# Editing a minibinder against a Leuconostoc ASCH domain

A lysine stands out at this site, a positive charge on a strand amid valines, leucines and phenylalanines. It belongs to the target, an ASCH domain-containing protein from Leuconostoc. All structures and outcomes here come from a predictive model, and no binding was measured.

Target: MNYEQVWTPLLKEFTIFSNSPRSEWQFGAAPSQLVDLVITGQKTATSSYFPAYAFDKESVPSVGQLNLILDDKLVPKVLTVNTKVTLQSYDQIGDDIAFLEGEGTRDLIYWRQVHEPFFAEVAKEIGQSFIPQDLIVTEYFKVLKIL

Starting binder: QEKDDEEDEDDDERLDKIEKRMKEVLEQMFKLQKSFIKSKSPPFSPPPEPDPDDDDDDDDDDDDDRRREYEYYNKKNNPLAERFEKLLDLYLQ

Predicted starting complex, target first:
Amino acid sequence: MNYEQVWTPLLKEFTIFSNSPRSEWQFGAAPSQLVDLVITGQKTATSSYFPAYAFDKESVPSVGQLNLILDDKLVPKVLTVNTKVTLQSYDQIGDDIAFLEGEGTRDLIYWRQVHEPFFAEVAKEIGQSFIPQDLIVTEYFKVLKIL
Amino acid sequence: QEKDDEEDEDDDERLDKIEKRMKEVLEQMFKLQKSFIKSKSPPFSPPPEPDPDDDDDDDDDDDDDRRREYEYYNKKNNPLAERFEKLLDLYLQ
């Protein structure tokens, strides 16, 4: 899908980001539900599996990166900008990140119930076994525009 | 009466100053990111082949090296990112 028709007017509106890295993506599970949480302001962070970036030959997300977050039909729903990116082991992730990710009861117990099997599946897809010492990228972001 | 000029800066001037400072911080972060990317050698290993002659034993060591490089980059980048977030919050008010 070519998203330049969406990007062109956005970059004219937000000229301060014209040189920023930009990416179009959907959440790895329940993409319409999770993007709605971003739109309502409940979800302000997301976590991904660090080894997958090397496997997919992709750059790790950066601060100042623009994100065009897509729904389950790959339709852009919201433009965000990363304000912080952290790298820490899965077992170091705590209640603060679980709350910002905004899913379910927004506590660490719920977050781990959802993310442990999710990260185990991502690890399996790249030929690895998931362990709690595996590194997780957490992006923190703010909404620039609801589409 | 006319002595309280710090409140009298109009919103357009304040937003222009914030936007200029954000562009400066973004430019510094972008240069740092490009310098970090440029200092990495391309992978000398070929892309994954269709034949399963892959070497699964080495993957964890590569991740430790990438972690150390990323943490070093973040040590320089984090103060800029904190300033960017504060400026962005002011800009979005």

The 93-residue binder meets the target with two helices joined by a long loop. Helix 1 lies along target Ile16, Phe17, Ser62 and Val63. Helix 2 runs from target Phe50 and Leu87 to Leu144, with its Glu85 and Asp89 forming salt bridges to that lysine, Lys142. Each design edits the incumbent, the best binder so far, and is compared with it.

## Design 1: I37F, S41F, N77Y

Predicted affinity is essentially unchanged. Binder Phe37, in helix 1, and Phe41, in the loop, both reach target Leu87, where their predecessors had no steady contact. Tyr77, in helix 2, packs on target Val63, Lys84 and Val85 and hydrogen-bonds to the Val85 backbone. The pose shifts and other contacts lapse, perhaps cancelling the gains. The starting binder remains the incumbent.

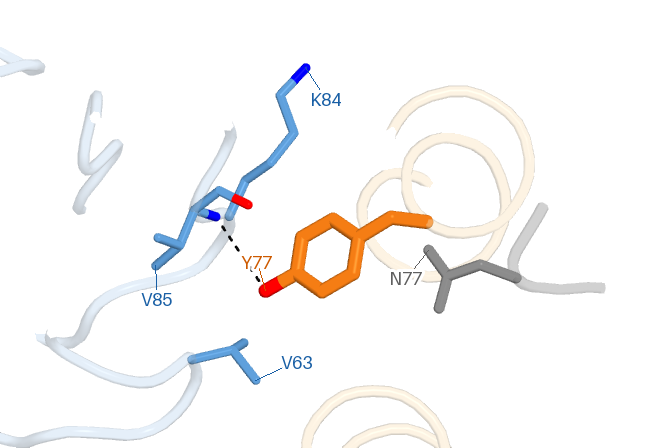
N77Y beside target Val63, Lys84 and Val85, with the old binder laid onto the new pose, the old side chain gray, the new one orange and the target blue. Throughout, dashed lines are the polar contacts of just the one model drawn; the text goes by what most predictions agree on, which may be fewer bonds.

## Design 2: S41F, R66L

This pair is predicted to boost binding. Binder Phe41 packs on target Phe50, which the serine did not reach. In helix 2, Leu66 keeps the arginine's contact with target Phe50 but gives up Ala54. Surrounding an aromatic ring with nonpolar side chains plausibly helps, though the edits' shares cannot be separated. Both enter the incumbent.

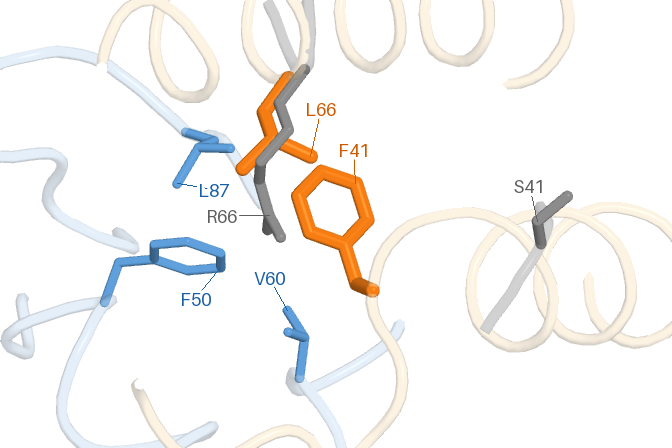
R66L and S41F near target Phe50, Val60 and Leu87, with the old binder laid onto the new pose.

## Design 3: P43V, F44Y, S45D

These loop edits leave predicted binding about level. Binder Tyr44 loses the phenylalanine's packing on target Lys57, while Val43 and Asp45 only graze the surface. This stretch seems to contribute little, and the edits are dropped.

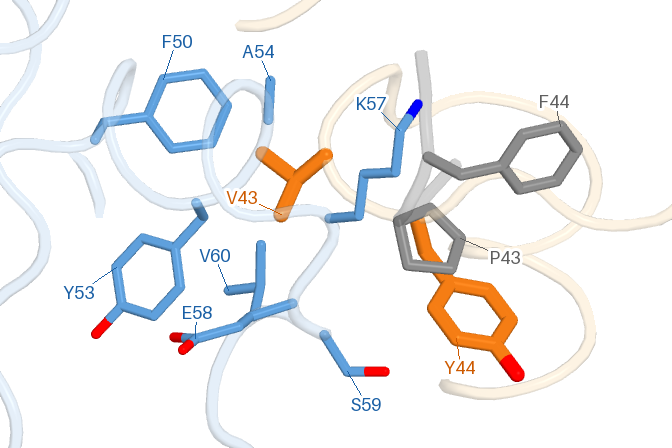
P43V and F44Y near target Tyr53, Ala54, Lys57 and Glu58.

## Design 4: N77W, F84Y

The design is predicted to bind far more weakly. Binder Trp77 packs on target Val63 and Val85 and hydrogen-bonds to the Val85 backbone. Further along helix 2, Tyr84 keeps target Val63 and Thr83 but loses Phe17 and Val81, and the pose shifts. A hydroxyl may suit that nonpolar patch poorly, though the bulky tryptophan could also be responsible. Neither is kept.

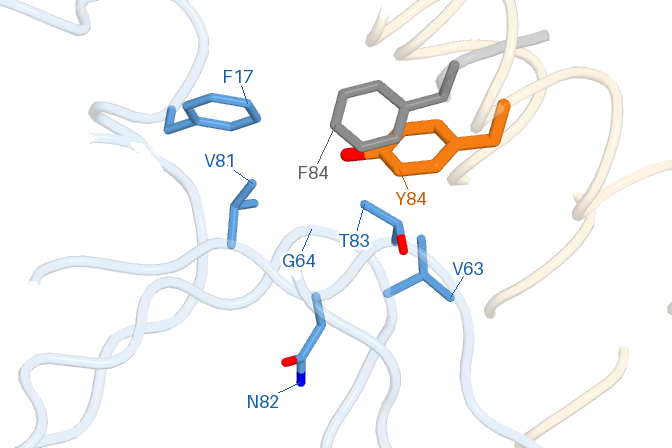
F84Y among target Phe17, Val63, Val81 and Thr83.

## Design 5: F44Y, A81L

Predicted affinity decreases sharply. Binder Tyr44 again lacks steady contact, but it was tolerated in design 3, which points to A81L. Alanine at this helix 2 position packs on target Val63, whereas leucine meets Lys84 instead. Binder Gln33 and Tyr70 also lose hydrogen bonds, so the larger side chain may be pushing the helices out of place. The incumbent stands.

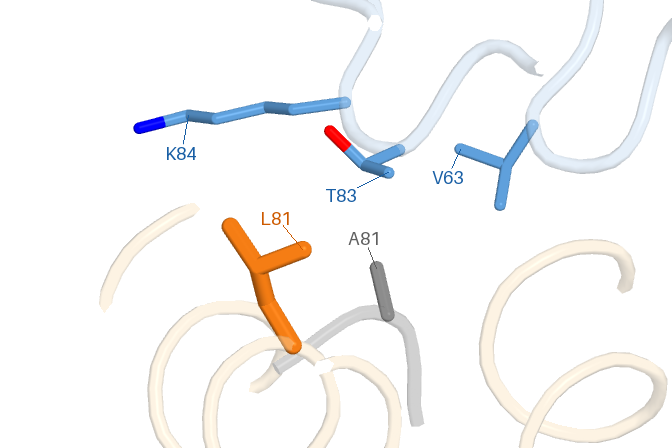
A81L beside target Val63, Thr83 and Lys84.

## Design 6: D63M, R67T

The predicted effect is neutral. In helix 2, Met63 removes a negative charge from near target Asp134 and packs on target Phe50 and Leu135. Binder Thr67, like the arginine before it, only brushes the target. The contacts do not explain why this apparently better chemistry yields nothing, and the edits are set aside.

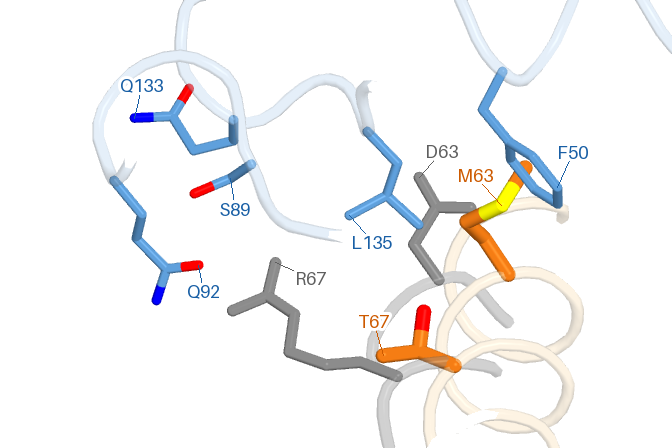
R67T and D63M near target Phe50, Gln92, Gln133 and Leu135.

## Design 7: P43E, D63R, E85Y

Predicted affinity holds steady. Binder Arg63 turns the like-charge pairing with target Asp134 into a salt bridge. Binder Tyr85 keeps the glutamate's packing on target Thr83 and Lys142 but forfeits its salt bridge, and loop Glu43 makes no steady contact. The two charge changes may offset each other, or both may matter little. Nothing carries forward.

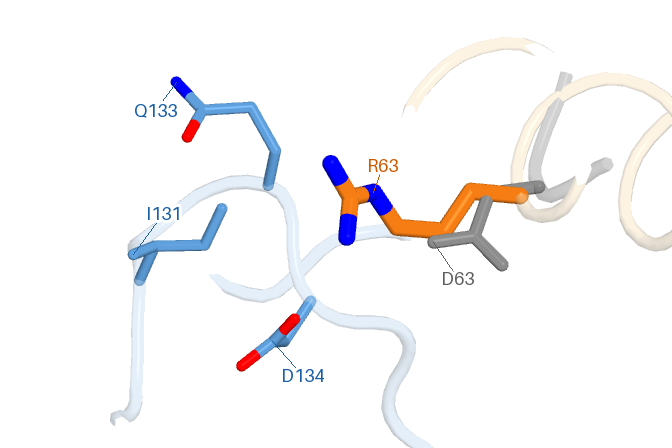
D63R beside target Ile131, Gln133 and Asp134.

## Design 8: F44E, D89W

No appreciable change in binding is predicted. Binder Glu44 gives up target Lys57, and Trp89, late in helix 2, loses the salt bridge to target Lys142 without finding a new partner. The pose shifts, yet both old contacts appear dispensable here. The incumbent is unchanged.

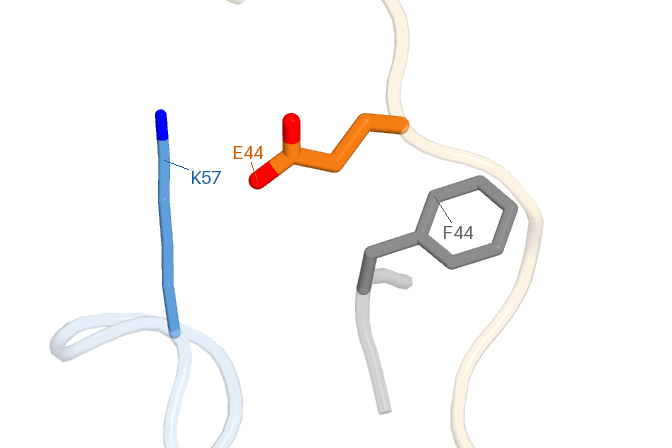
F44E near target Lys57, with the old binder laid onto the new pose.

## Design 9: Y70M, L88Q

These helix 2 edits are predicted to destabilize the complex severely, and the model cannot place the binder with confidence. In the incumbent, Tyr70 hydrogen-bonds to the backbone of target Val85 and packs on Thr86 and Leu87, while binder Leu88 packs on target Lys142. Methionine lacks the ring and hydroxyl, and glutamine makes a nonpolar contact polar. Either could account for the loss, and both are discarded.

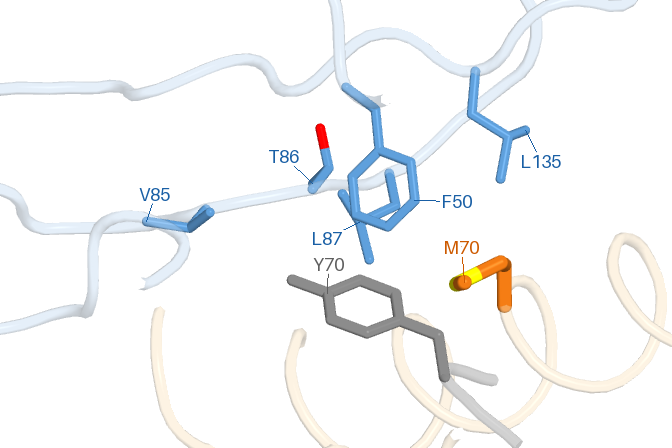
Y70M with target Phe50, Val85, Thr86, Leu87 and Leu135.

## Design 10: F84I, D89P

The predicted effect is strongly negative. Binder Ile84 keeps only target Thr83, losing Phe17, Val63 and Val81, and the pose shifts. Binder Pro89 drops the salt bridge to target Lys142, but design 8 tolerated that loss. Likelier causes are proline disrupting helix 2 or the β-branched isoleucine fitting poorly. The incumbent stays.

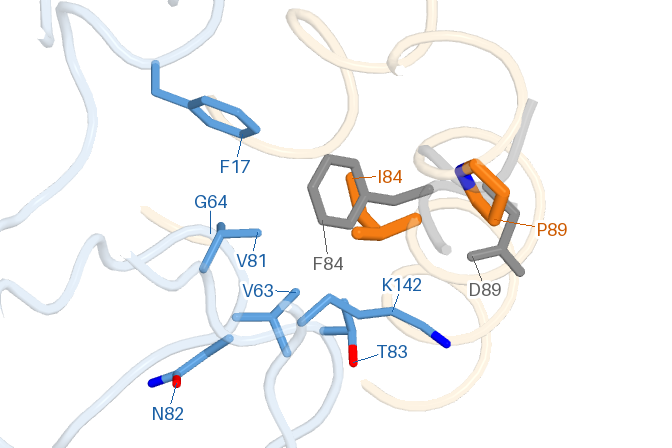
F84I and D89P near target Phe17, Val63, Thr83 and Lys142.

## Design 11: E19Y, P46A, N74D

Together these are predicted to diminish binding. Tyr19, in helix 1, packs on target Ile16 as the glutamate did, and loop Ala46 stays clear of the target. Asp74, in helix 2, gains a salt bridge to target Lys84, but the pose shifts and binder Gln33 loses its hydrogen bond to target Ser62. The new charge pair seemingly fails to pay for the rearrangement, and the edits are dropped.

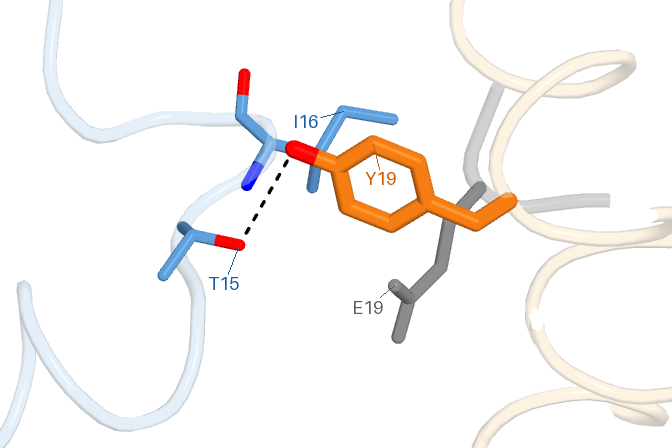
E19Y beside target Thr15 and Ile16.

## Design 12: Q33H, I37F

The binder is predicted to bind more tightly with these helix 1 edits. Its Gln33 hydrogen-bonded to target Ser62 and the Pro61 backbone; His33 instead bonds to the Val60 backbone and packs along Val60, Pro61 and Ser62. Binder Phe37 packs on target Val60, which isoleucine only grazed. The two rings probably cover this target loop better, with histidine still satisfying a backbone polar group. This becomes the incumbent.

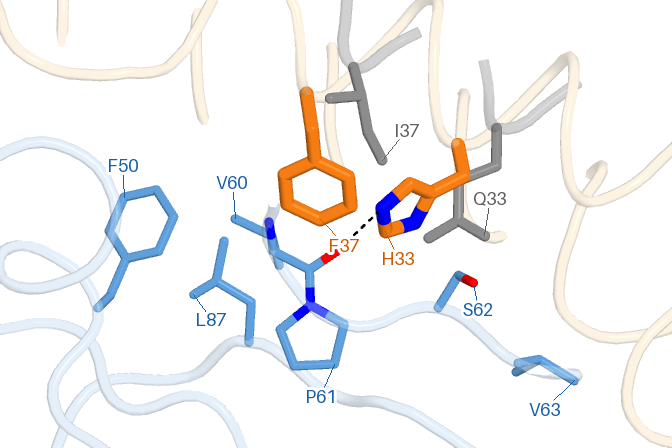
Q33H and I37F near target Val60, Pro61 and Ser62.

## Design 13: F37R, F41Y, A81Q

Predicted affinity decreases. Binder Arg37 leaves target Val60 to hydrogen-bond with Ser59, and binder Tyr41 packs on target Phe50 and Val60, where the incumbent's phenylalanine meets Glu58. Binder Gln81 presses on target Val63 and Lys84, while binder Glu85 loses target Lys142. Lost nonpolar packing at 37 or crowding at 81 could explain the decline. None is retained.

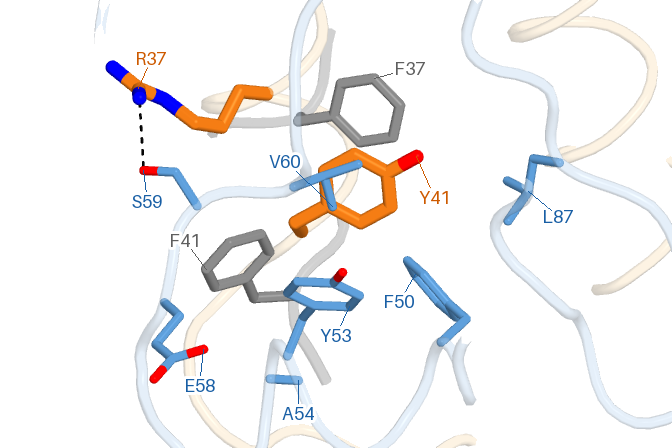
F41Y and F37R near target Phe50, Glu58, Ser59 and Val60.

## Design 14: K23E, F30V, H33R

These helix 1 edits are predicted to diminish binding greatly. Binder Glu23 still packs on target Ile16, but binder Val30 loses the phenylalanine's contacts with target Ser20, Pro21 and Gly64. Binder Arg33 keeps the hydrogen bond to the target Val60 backbone while shedding packing on Val60 and Pro61. The pose shifts, and thinner packing is a plausible cause of the drop. The incumbent holds.

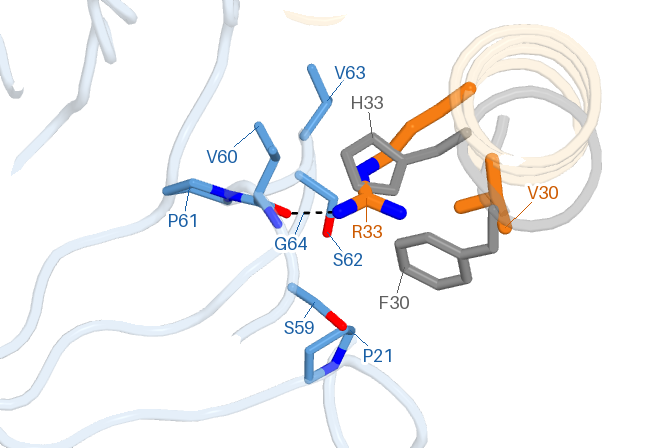
H33R and F30V near target Pro21, Val60, Pro61, Ser62 and Gly64.

## Design 15: F30L, F36M, F84L

The trio is predicted to stabilize the complex. Binder Leu30 trades target Ser20, Pro21 and Gly64 for Val63, and binder Met36, also in helix 1, just brushes target Leu87. Binder Leu84 keeps only target Thr83 from the phenylalanine's broad footprint. In the shifted pose, binder Leu26, Phe37 and Leu66 gain target Val63, Leu87 and Leu135, respectively, although binder Glu85 loses its salt bridge. Smaller side chains may let the helices settle better as a whole. All three edits enter the incumbent.

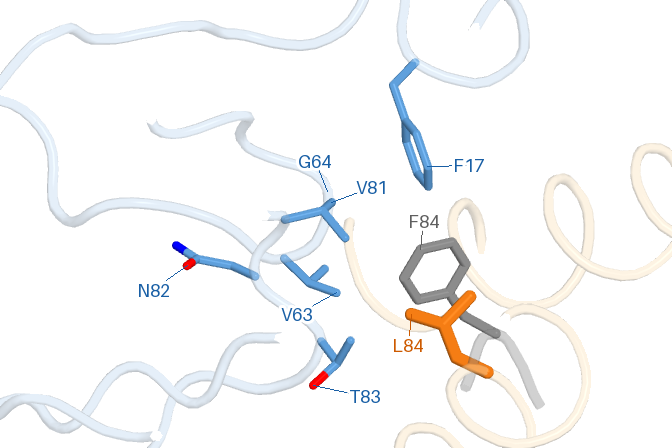
F84L among target Phe17, Val63, Val81 and Thr83.

## Design 16: K40A, L84F, E85D

A large decrease in affinity is predicted. Binder Phe84 regains target Phe17 and Val63, but binder Leu30 loses Val63 and binder Phe37 loses target Phe50. Binder Asp85 swaps the glutamate's hydrogen bond and packing at target Thr83 for a salt bridge to Lys142. Loop position 40 has no steady contact either way. The ring may no longer suit this pose, or aspartate may be too short, and the edits are discarded.

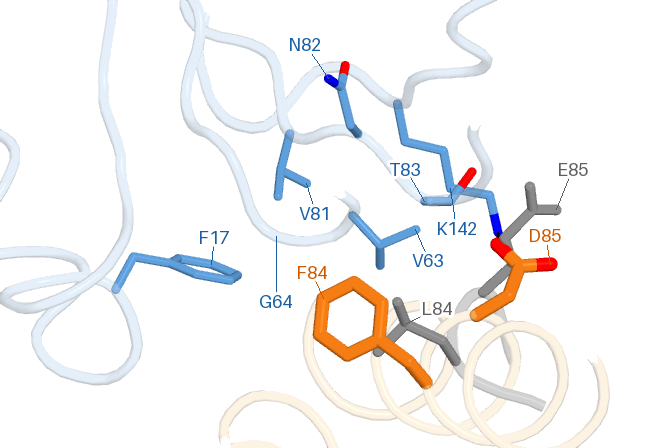
L84F and E85D near target Phe17, Val63, Thr83 and Lys142.

## Design 17: E49K, Y73E, L88V

The result is predicted to bind much more weakly. In helix 2, Glu73 loses the tyrosine's hydrogen bond to the backbone of target Val85, and Val88 keeps target Lys142 but no longer reaches Phe17 or Leu144. Loop position 49 stays away from the target, so the shortened helix side chains are the likelier causes. The incumbent is retained.

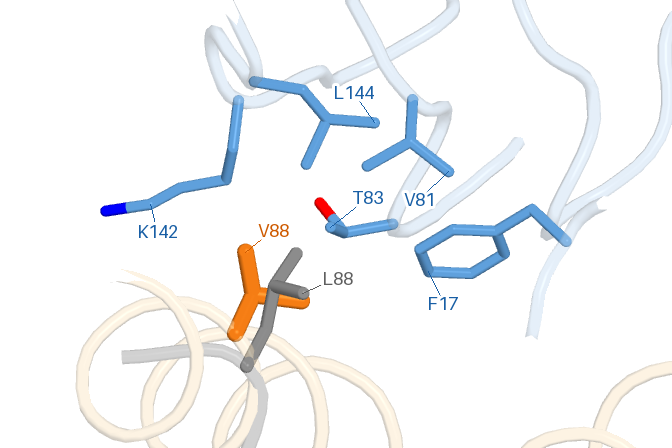
L88V near target Phe17, Lys142 and Leu144.

## What the target wants from a binder

Design 15 is the best overall, predicted to bind far more tightly than the start, with a confidently modelled interface. It carries F30L, Q33H, F36M, I37F, S41F, R66L and F84L.

Final binder: QEKDDEEDEDDDERLDKIEKRMKEVLEQMLKLHKSMFKSKFPPFSPPPEPDPDDDDDDDDDDDDDLRREYEYYNKKNNPLAERLEKLLDLYLQ

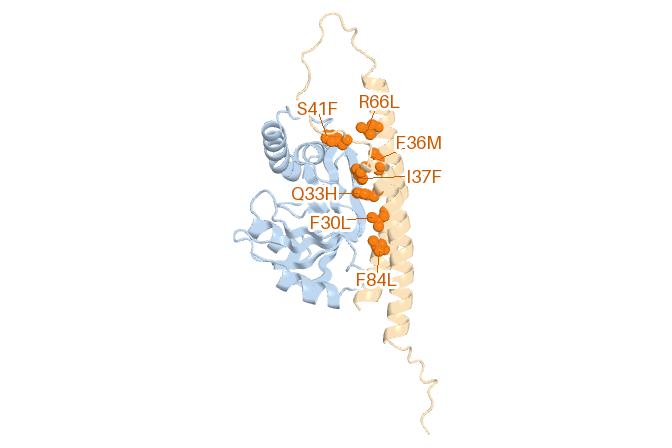
The whole final complex, with the target pale blue, the binder pale orange and side chains that differ from the start as orange spheres.

The predictions favor nonpolar cover for the target's Phe50, Val60, Leu87 and Leu135, supplied by binder Phe37, Phe41, Leu66 and Tyr70. They favor leucines at binder 26 and 30 against target Val63, Leu84 against target Thr83, and Leu88 spanning target Phe17, Lys142 and Leu144.

The favored polar contacts largely involve the target's backbone. Binder His33 bonds to target Val60, Tyr73 and Asn77 to target Val85, and Asn74 to target Leu87. Salt bridges appear less decisive, even at target Lys142, and binder positions 43 to 45, 63 and 67 tolerate the changes tried.

The predictions argue against enlarging binder Ala81, putting proline in helix 2, placing arginine at 33 or 37, and shortening Tyr70, Tyr73 or Leu88, although all these edits came with others. At binder 84, extra contacts alone are a poor guide: the models seem to favor the side chain that lets both helices sit well together.